# A nanobody on the strands of a DUF5666 protein

The surface this nanobody covers is a stretch of beta strands on its target, a DUF5666 domain-containing protein from Sphingomonadaceae. Hydrophobic side chains lie there among lysines, arginines and threonines.

Target sequence: MKFKTLSIALALIATPALAHGDDKPRHGGQVVEVGETVFELVRAPAGVSLYVMEDGDEVPAAGMMGKLFVTTGAQRSEIVLTPAAKNQFVAKGAKIAVGSKVGVLLIDRKTQARQTATFAVK

Starting nanobody: QVQLVESGGGLAKPGGSLRLSCVATGTIGFIGVMGWYRQAPGKDRELVAEIFNKDQGMYADSVKGRFTISRDDAKNAVYLQMSDLKSEDTAVYYCNIFIFDVGPSSAKVTPYWGQGTRVTVSS

A model of the two together, with the target as the first chain:
Amino acid sequence: MKFKTLSIALALIATPALAHGDDKPRHGGQVVEVGETVFELVRAPAGVSLYVMEDGDEVPAAGMMGKLFVTTGAQRSEIVLTPAAKNQFVAKGAKIAVGSKVGVLLIDRKTQARQTATFAVK
Amino acid sequence: QVQLVESGGGLAKPGGSLRLSCVATGTIGFIGVMGWYRQAPGKDRELVAEIFNKDQGMYADSVKGRFTISRDDAKNAVYLQMSDLKSEDTAVYYCNIFIFDVGPSSAKVTPYWGQGTRVTVSS
Repeated sequence: MKFKTLSIALALIATPALAHGDDKPRHGGQVVEVGETVFELVRAPAGVSLYVMEDGDEVPAAGMMGKLFVTTGAQRSEIVLTPAAKNQFVAKGAKIAVGSKVGVLLIDRKTQARQTATFAVK
Repeated sequence: QVQLVESGGGLAKPGGSLRLSCVATGTIGFIGVMGWYRQAPGKDRELVAEIFNKDQGMYADSVKGRFTISRDDAKNAVYLQMSDLKSEDTAVYYCNIFIFDVGPSSAKVTPYWGQGTRVTVSS
């Protein structure tokens, strides 16, 4: 009797235990959550990428426009994002320094719905 | 504080042209999106055109091919070149900009609206 109950409880606990994977970046970047939307910013030698998830699903980048607003100390710059495959936006050759503040603005071309986020780059 | 100054409205004949201008002044953060909306008497305000980047403009179907939106980030300005005007284009045209302020722990997007400039297209 109690073993059956413990087995059910273990199954329920195992669902929360997958939180280790839920908290980890999917692409090796920095993650920010805004409501149901998860943004991941990846800074690499080849450029910058932004990945968008909503409710655990990939948000298609196609049909959206994206821009990053970067403040590094007193300097301001803007980085235009280009939709790539699936939920990825890219800016080839773009660089963002550690310590920068990054504002994200995404706009759906058809609905004009806007999504925003902010990163403190580590 | 941000203020929008609109100009370029007026009277035109069908087939004519007008150029609307809107200049943002004051303490301006990042300008994310600039655009033009219009409101005809008895109707809801509707999008005419908006521009995200110099190369990324979007247009209502009713104005595609006739209107061109552009922006000048050095002047914090947005323009609407209206050509082949029709009586259905008669409305008050409103400039709209979204200013994106990246704060210490959050970002804020604030819409600003102009007072409107009237466009009348009539024989």

Every structure and outcome here is computed, and none has been confirmed by experiment. Numbering runs sequentially along each chain and follows no antibody scheme.

At the start, the binder's CDR1 loop lies by target F69 and R76, CDR2 covers target M65 to K67, and CDR3 reaches target G103 and T116. Each round tests a mutation against the parent sequence, meaning the best design so far.

## CDR2 and the strands beneath it

Round 1. Binder M58 rests against target M65 and R109. Hypothetically, would M58N make this nanobody worse at binding or better?

Prediction: Worse. Asparagine keeps the contact with target R109 but leaves M65, and binder N53 loses hold of target K67 and V80. A short, polar side chain may suit this spot poorly, and M58 stays.

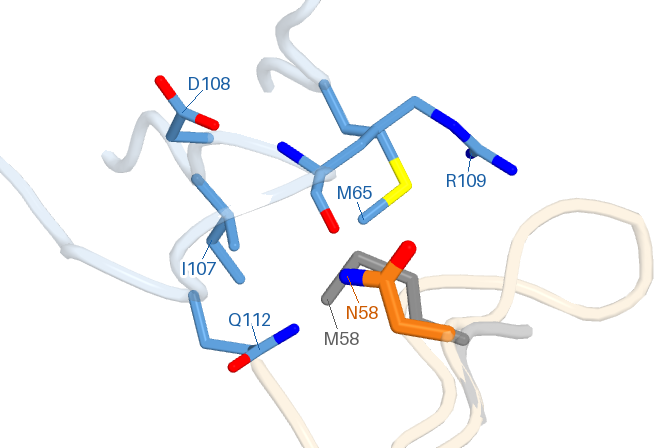
M58N near target M65, I107, R109 and Q112, with the old binder laid onto the new pose, the old side chain gray, the new one orange and target residues blue. Each close-up shows one of several predicted models, with close polar atoms joined by dashes; the text goes by what most predictions agree on, which may be fewer bonds.

Round 2. Binder N53 hydrogen-bonds to target K67 and leans on V80. How does binding shift, if at all, with N53S?

Prediction: It doesn't appreciably shift. The shorter serine only grazes both target residues, which suggests that these contacts contribute little. The parent sequence is kept, as it is after any tie.

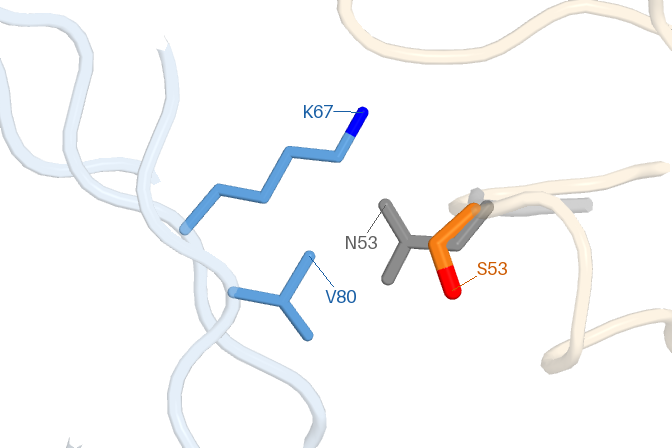
N53S beside target K67 and V80.

## CDR1 and CDR3 around target F69

Round 3. In CDR1, binder F30 lies against target F69, R76 and E78. How would you rate F30H as a change to binding?

Prediction: Harmful, most likely. Histidine still meets target F69 and R76 and adds a hydrogen bond to T71, but loses E78. The bond apparently cannot compensate for a smaller, more polar ring, and F30 stays.

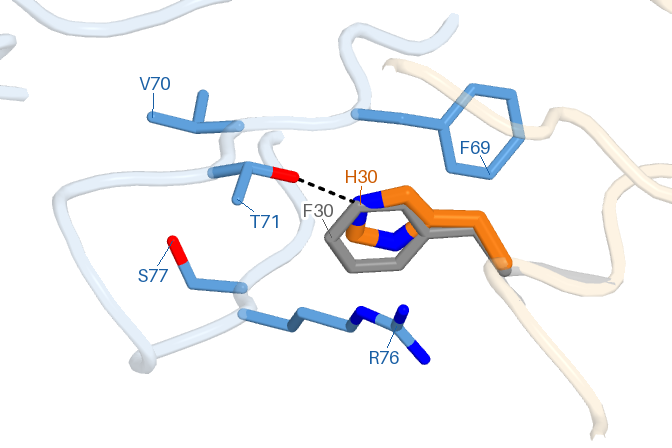
F30H among target F69, T71 and R76, with the old binder laid onto the new pose.

Round 4. Binder G32 has only faint contact with target K67, F69 and L105. In a phrase, what is the consequence of G32P?

Prediction: Essentially unaltered binding. Proline settles against target F69 and L105. Its backbone restrictions might offset the added packing, though the contacts alone do not explain the tie.

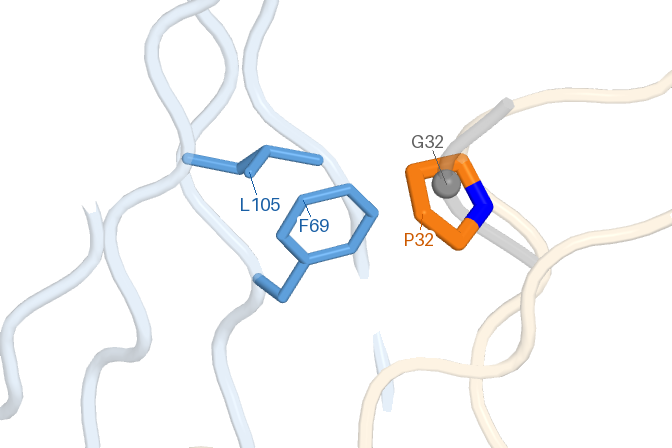
G32P beside target F69 and L105.

Round 5. In CDR3, binder P104 just brushes target K101. Is the P104E variant worse at binding than the parent sequence?

Prediction: No, it is about equivalent. Glutamate forms a salt bridge with target K101, and binder S106 gains a backbone hydrogen bond to target T118. Charged groups give up favorable contact with water when they pair, which may cancel the benefit.

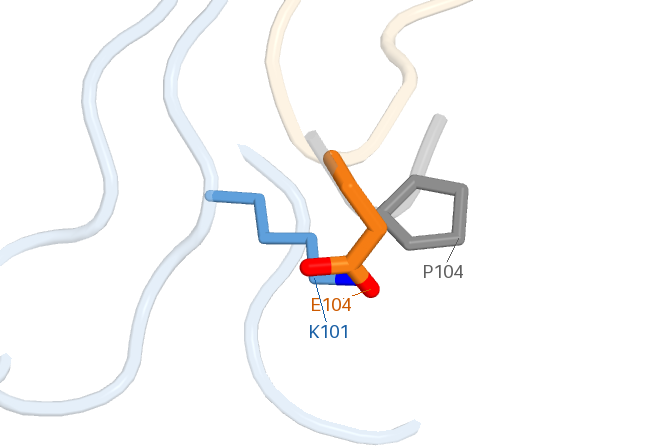
P104E beside target K101.

Round 6. Binder F100, also in CDR3, sits on target F69, G103, V104 and T116. What's the likely effect of F100Y?

Prediction: Likely a gain in binding, and Y100 enters the parent sequence. Tyrosine keeps target F69 and T116 while trading G103 and V104 for L105. Binder V33 now meets target R114, and binder S106 makes a backbone hydrogen bond to target T118. Binder N53 loses its bond to target K67, and binder M58 leaves target R109. The hydroxyl may favor a better seating of the ring, although no hydrogen bond from it to the target appears.

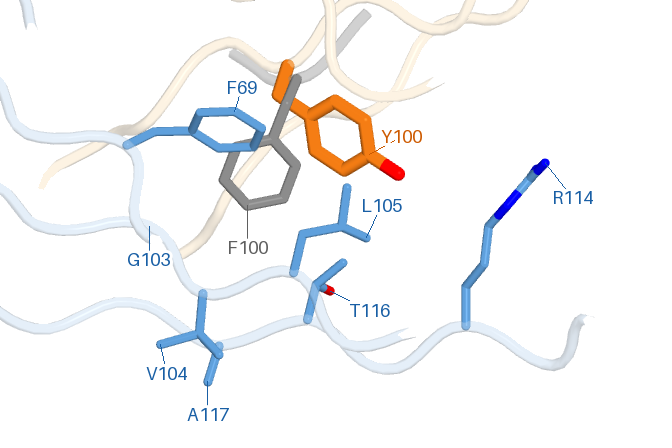
F100Y among target F69, G103, V104, L105 and T116.

Round 7. With Y100 in place, binder F30 still contacts target F69, R76 and E78. Would F30H make this version a worse binder or a better one?

Prediction: Worse. Histidine again retains target F69 and R76 and gives up E78, this time without bonding to T71. A loss in both backgrounds points to the histidine itself, and F30 is retained.

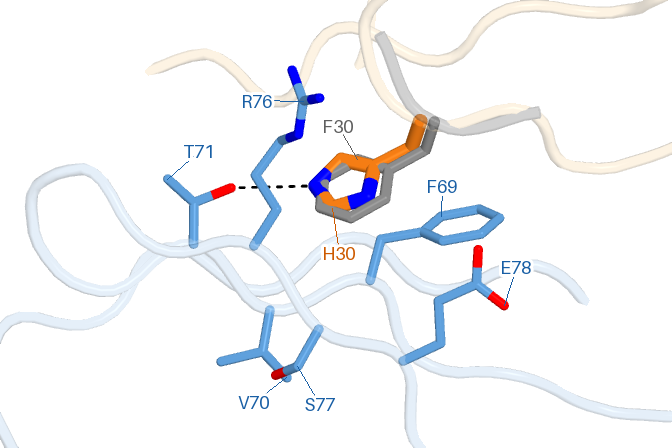
F30H near target F69, T71, R76 and E78.

## CDR2 beside target M65

Round 8. Binder M58 now rests only on target M65. Can you say how binding shifts, if at all, with M58F?

Prediction: It stays about level. Phenylalanine leaves target M65 and merely skims Q112. Losing M65 is therefore unlikely to be the whole explanation for round 1. Hydrophobic character may matter more than that particular contact, although the parent sequences also differ.

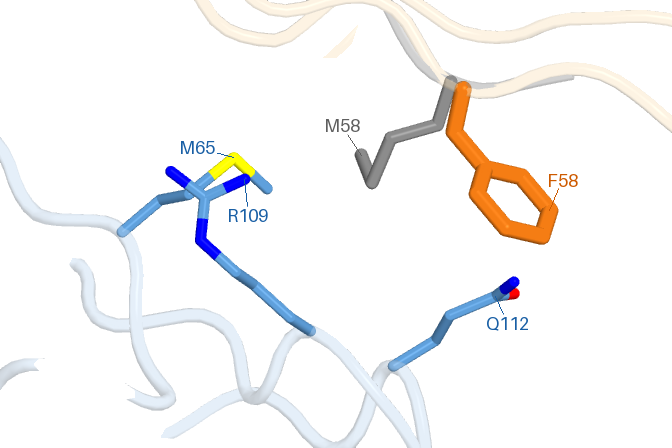
M58F near target M65, R109 and Q112.

Round 9. Binder F52 nestles among target M65, G66, K67, L105 and I107, with a backbone hydrogen bond to K67. How would you rate F52R for binding?

Prediction: Very harmful, most likely, so F52 stays. The variant cannot be placed reliably on the target, leaving its contacts unknown. Arginine would plausibly bring a positive charge into a largely hydrophobic patch, right beside the like charge of target K67.

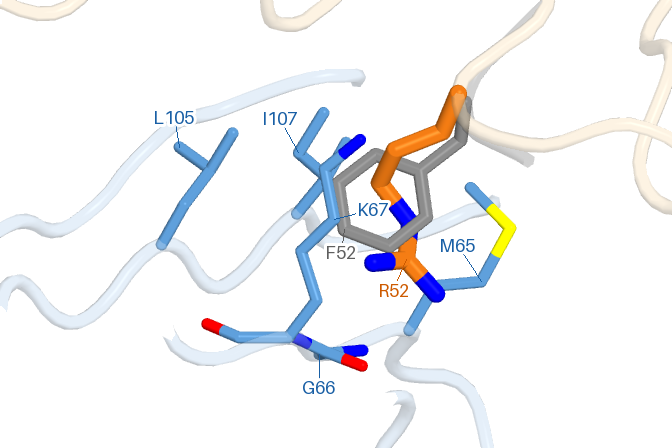
F52R laid onto the earlier design's pose, with target M65, G66, K67, L105 and I107.

## CDR1 at target R76, CDR3 at target T118

Round 10. Consider binder F30 again, its ring against target F69, R76 and E78. How would you summarise the consequence of F30Q?

Prediction: Greatly reduced binding, and the mutation is dropped. Glutamine touches target F69 and R76 and hydrogen-bonds to the backbone of S77, but loses E78. Farther off, binder V33 leaves target R114, and binder S105 and S106 lose their backbone bonds to target T118. A flexible, polar replacement seems to unsettle CDR3 as well as its own loop.

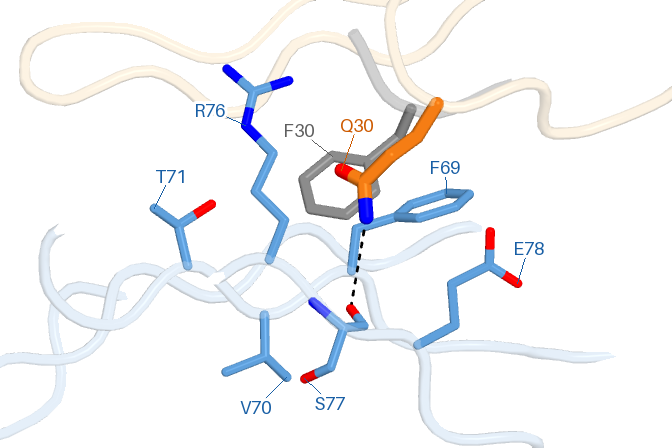
F30Q among target F69, R76, S77 and E78.

Round 11. F30V swaps that same binder ring, beside target F69, R76 and E78, for a small, branched hydrophobic group. Is this variant worse at binding than the parent sequence?

Prediction: Yes, it is far worse, and F30 remains. No dependable arrangement of the complex emerges. This parent sequence may rely on the broad surface of the ring, which hydrophobicity alone does not replace.

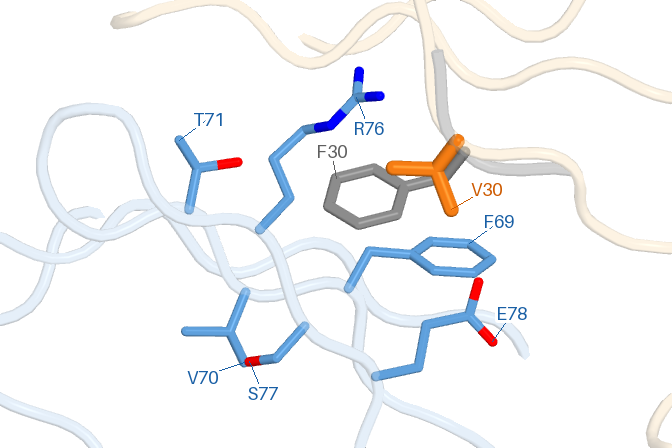
F30V laid onto the earlier design's pose, with target F69, R76 and E78.

Round 12. In CDR3, binder V102 presses against target K101 and G103. What effect would you expect from V102A?

Prediction: Likely a loss in binding, so valine is kept. Alanine scarcely reaches target K101, and the backbone bonds from binder S105 and S106 to target T118 disappear. Valine's extra bulk probably covers the space over target G103 and helps position the loop.

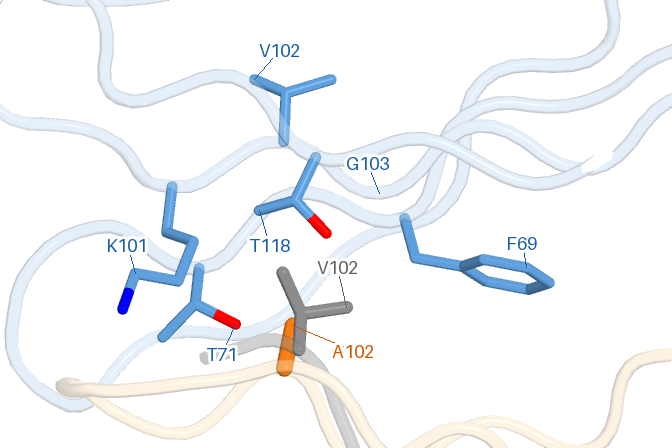
Binder V102A near target F69, K101, G103 and T118.

Round 13. Binder G29 in CDR1 lies at the fringe of target R76. Hypothetically, would G29A make binding worse or better?

Prediction: Neither better nor worse. Alanine makes the same glancing contact, so the added methyl group seems to have room but little to do.

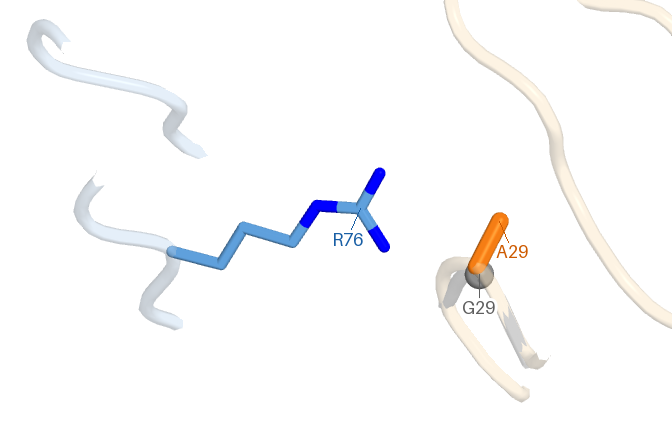
G29A beside target R76, with the old binder laid onto the new pose.

Round 14. Binder A107 in CDR3 hardly reaches target T118. Which way does binding shift, if at all, with A107M?

Prediction: It shifts upward, and M107 joins Y100 in the parent sequence. Methionine stretches across target F69, G103, T116 and T118, while binder N53 regains its hydrogen bond to target K67. Because target G103 has no side chain, it likely leaves a hollow that a long, flexible, nonpolar group can fill.

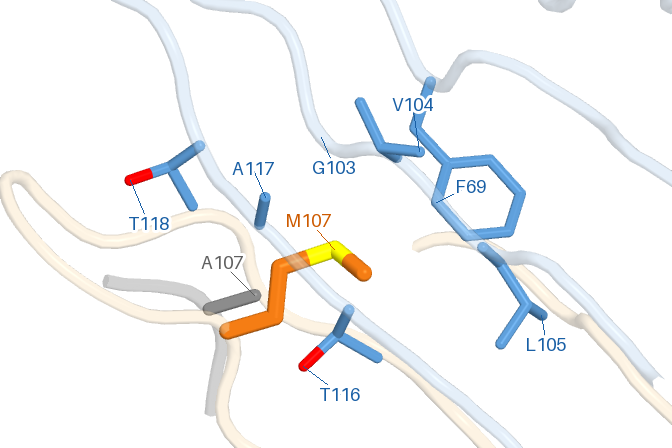
Binder A107M among target F69, G103, T116 and T118.

Round 15. Binder S105 makes a backbone hydrogen bond to target T118. How does S105G rate as a change to binding?

Prediction: Neutral, most likely. Glycine loses the bond and keeps only a light touch on target T118. The bond appears dispensable, perhaps because nearby packing holds the loop.

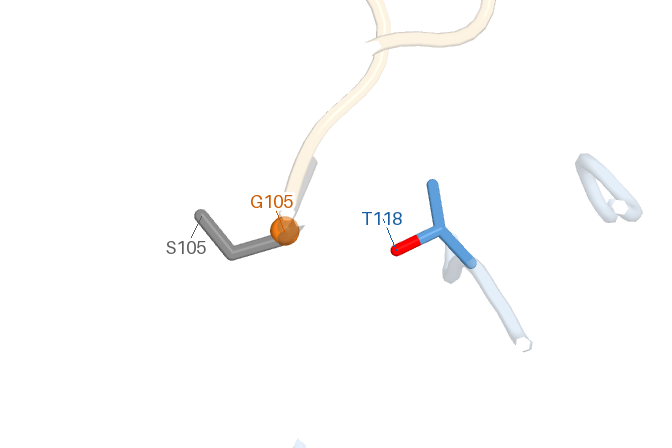
Binder S105G beside target T118.

## CDR1 across the sheet

Round 16. In the parent sequence carrying Y100 and M107, binder F30 still meets target F69, R76 and E78. In brief, what does F30Y do?

Prediction: It leaves binding about the same. Tyrosine preserves those contacts and adds hydrogen bonds to target T71 and the backbone of V70. Binder N53 also bonds to the backbone of target G66, and binder V102 reaches target F69. Against this, binder E50 loses its salt bridge to target R114, and binder S106 its bond to target T118. The gains and losses may simply balance.

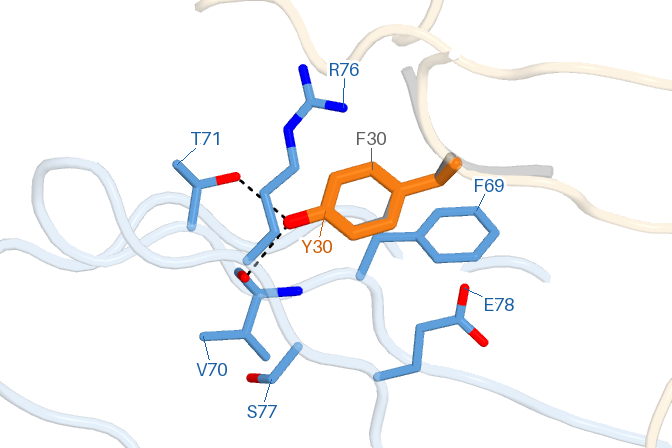
F30Y among target F69, V70, T71, R76 and E78.

Round 17. F30V now removes the binder's ring from target F69, R76 and E78 in this same background. Does the variant bind worse than the parent sequence?

Prediction: No, it is about equivalent, so F30 stays. Valine fits against target F69, R76, S77 and E78, and the interface rearranges. Binder G32 gains a backbone bond to target K67, binder M58 meets target I107, and binder D101 forms a salt bridge with target R76. Binder I28 and N53 lose their bonds to target R76 and K67, respectively, and binder V33 leaves target R114.

Only A107M separates this background from that of round 11. The methionine's added packing plausibly makes the complex less dependent on a ring at binder position 30.

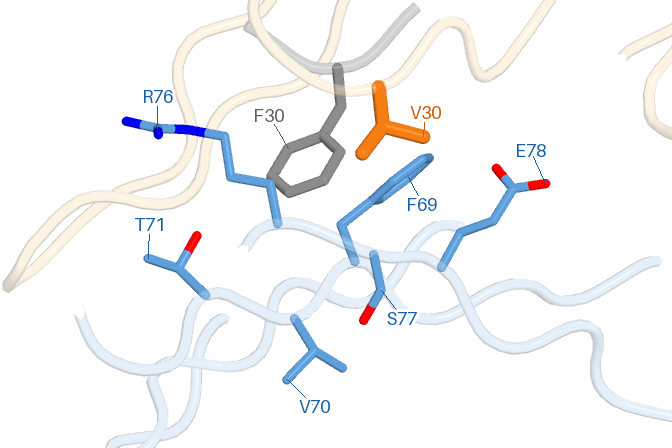
F30V among target F69, R76, S77 and E78.

Round 18. Binder V33 leans on target R114. What's the likely effect of V33L?

Prediction: Likely a gain in binding, and L33 is carried forward. Leucine contacts target I107 instead. Binder N53 gains a bond to the backbone of target G66, and binder V102 meets target F69. Binder E50 loses its salt bridge to target R114, and binder F52 and S106 lose their backbone bonds to target K67 and T118. Several of these shifts also accompany the neutral F30Y, so the longer side chain's fit against hydrophobic target I107 is the likelier source of the gain.

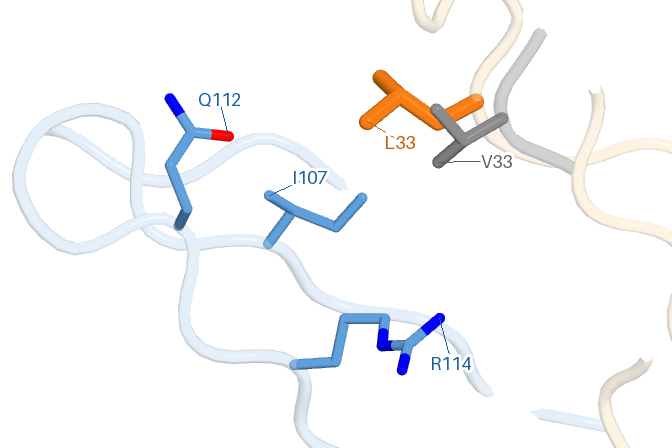
V33L near target I107, Q112 and R114.

## The whole interface

The best design carries F100Y, A107M and V33L. It is predicted to bind far better than the starting nanobody, and its interface is modelled with confidence.

Final sequence: QVQLVESGGGLAKPGGSLRLSCVATGTIGFIGLMGWYRQAPGKDRELVAEIFNKDQGMYADSVKGRFTISRDDAKNAVYLQMSDLKSEDTAVYYCNIFIYDVGPSSMKVTPYWGQGTRVTVSS

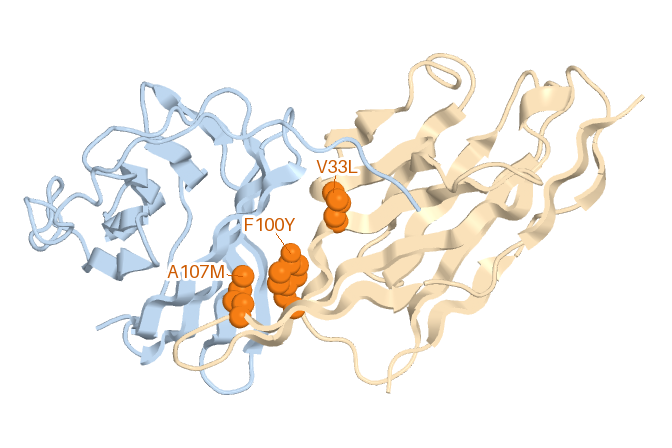
The whole final complex, with the target pale blue, the binder pale orange and side chains that differ from the start as orange spheres.

What does this target want from a binder? The predictions favor nonpolar and aromatic coverage of its strands. In CDR3, that means tyrosine at binder position 100, valine at 102 and methionine at 107, together covering target F69, G103, L105 and T116. Toward target I107, they favor leucine at binder position 33 and phenylalanine at 52, with a hydrophobic residue at 58. At binder position 30, phenylalanine is the dependable choice, tyrosine matches it where tested, and valine is tolerated only in the background with M107.

The predictions argue against arginine at binder position 52, histidine or glutamine at 30, asparagine at 58 and alanine at 102. They give little reward for extra hydrogen bonds or a salt bridge around the edges, and they disfavor trading hydrophobic packing for a polar contact.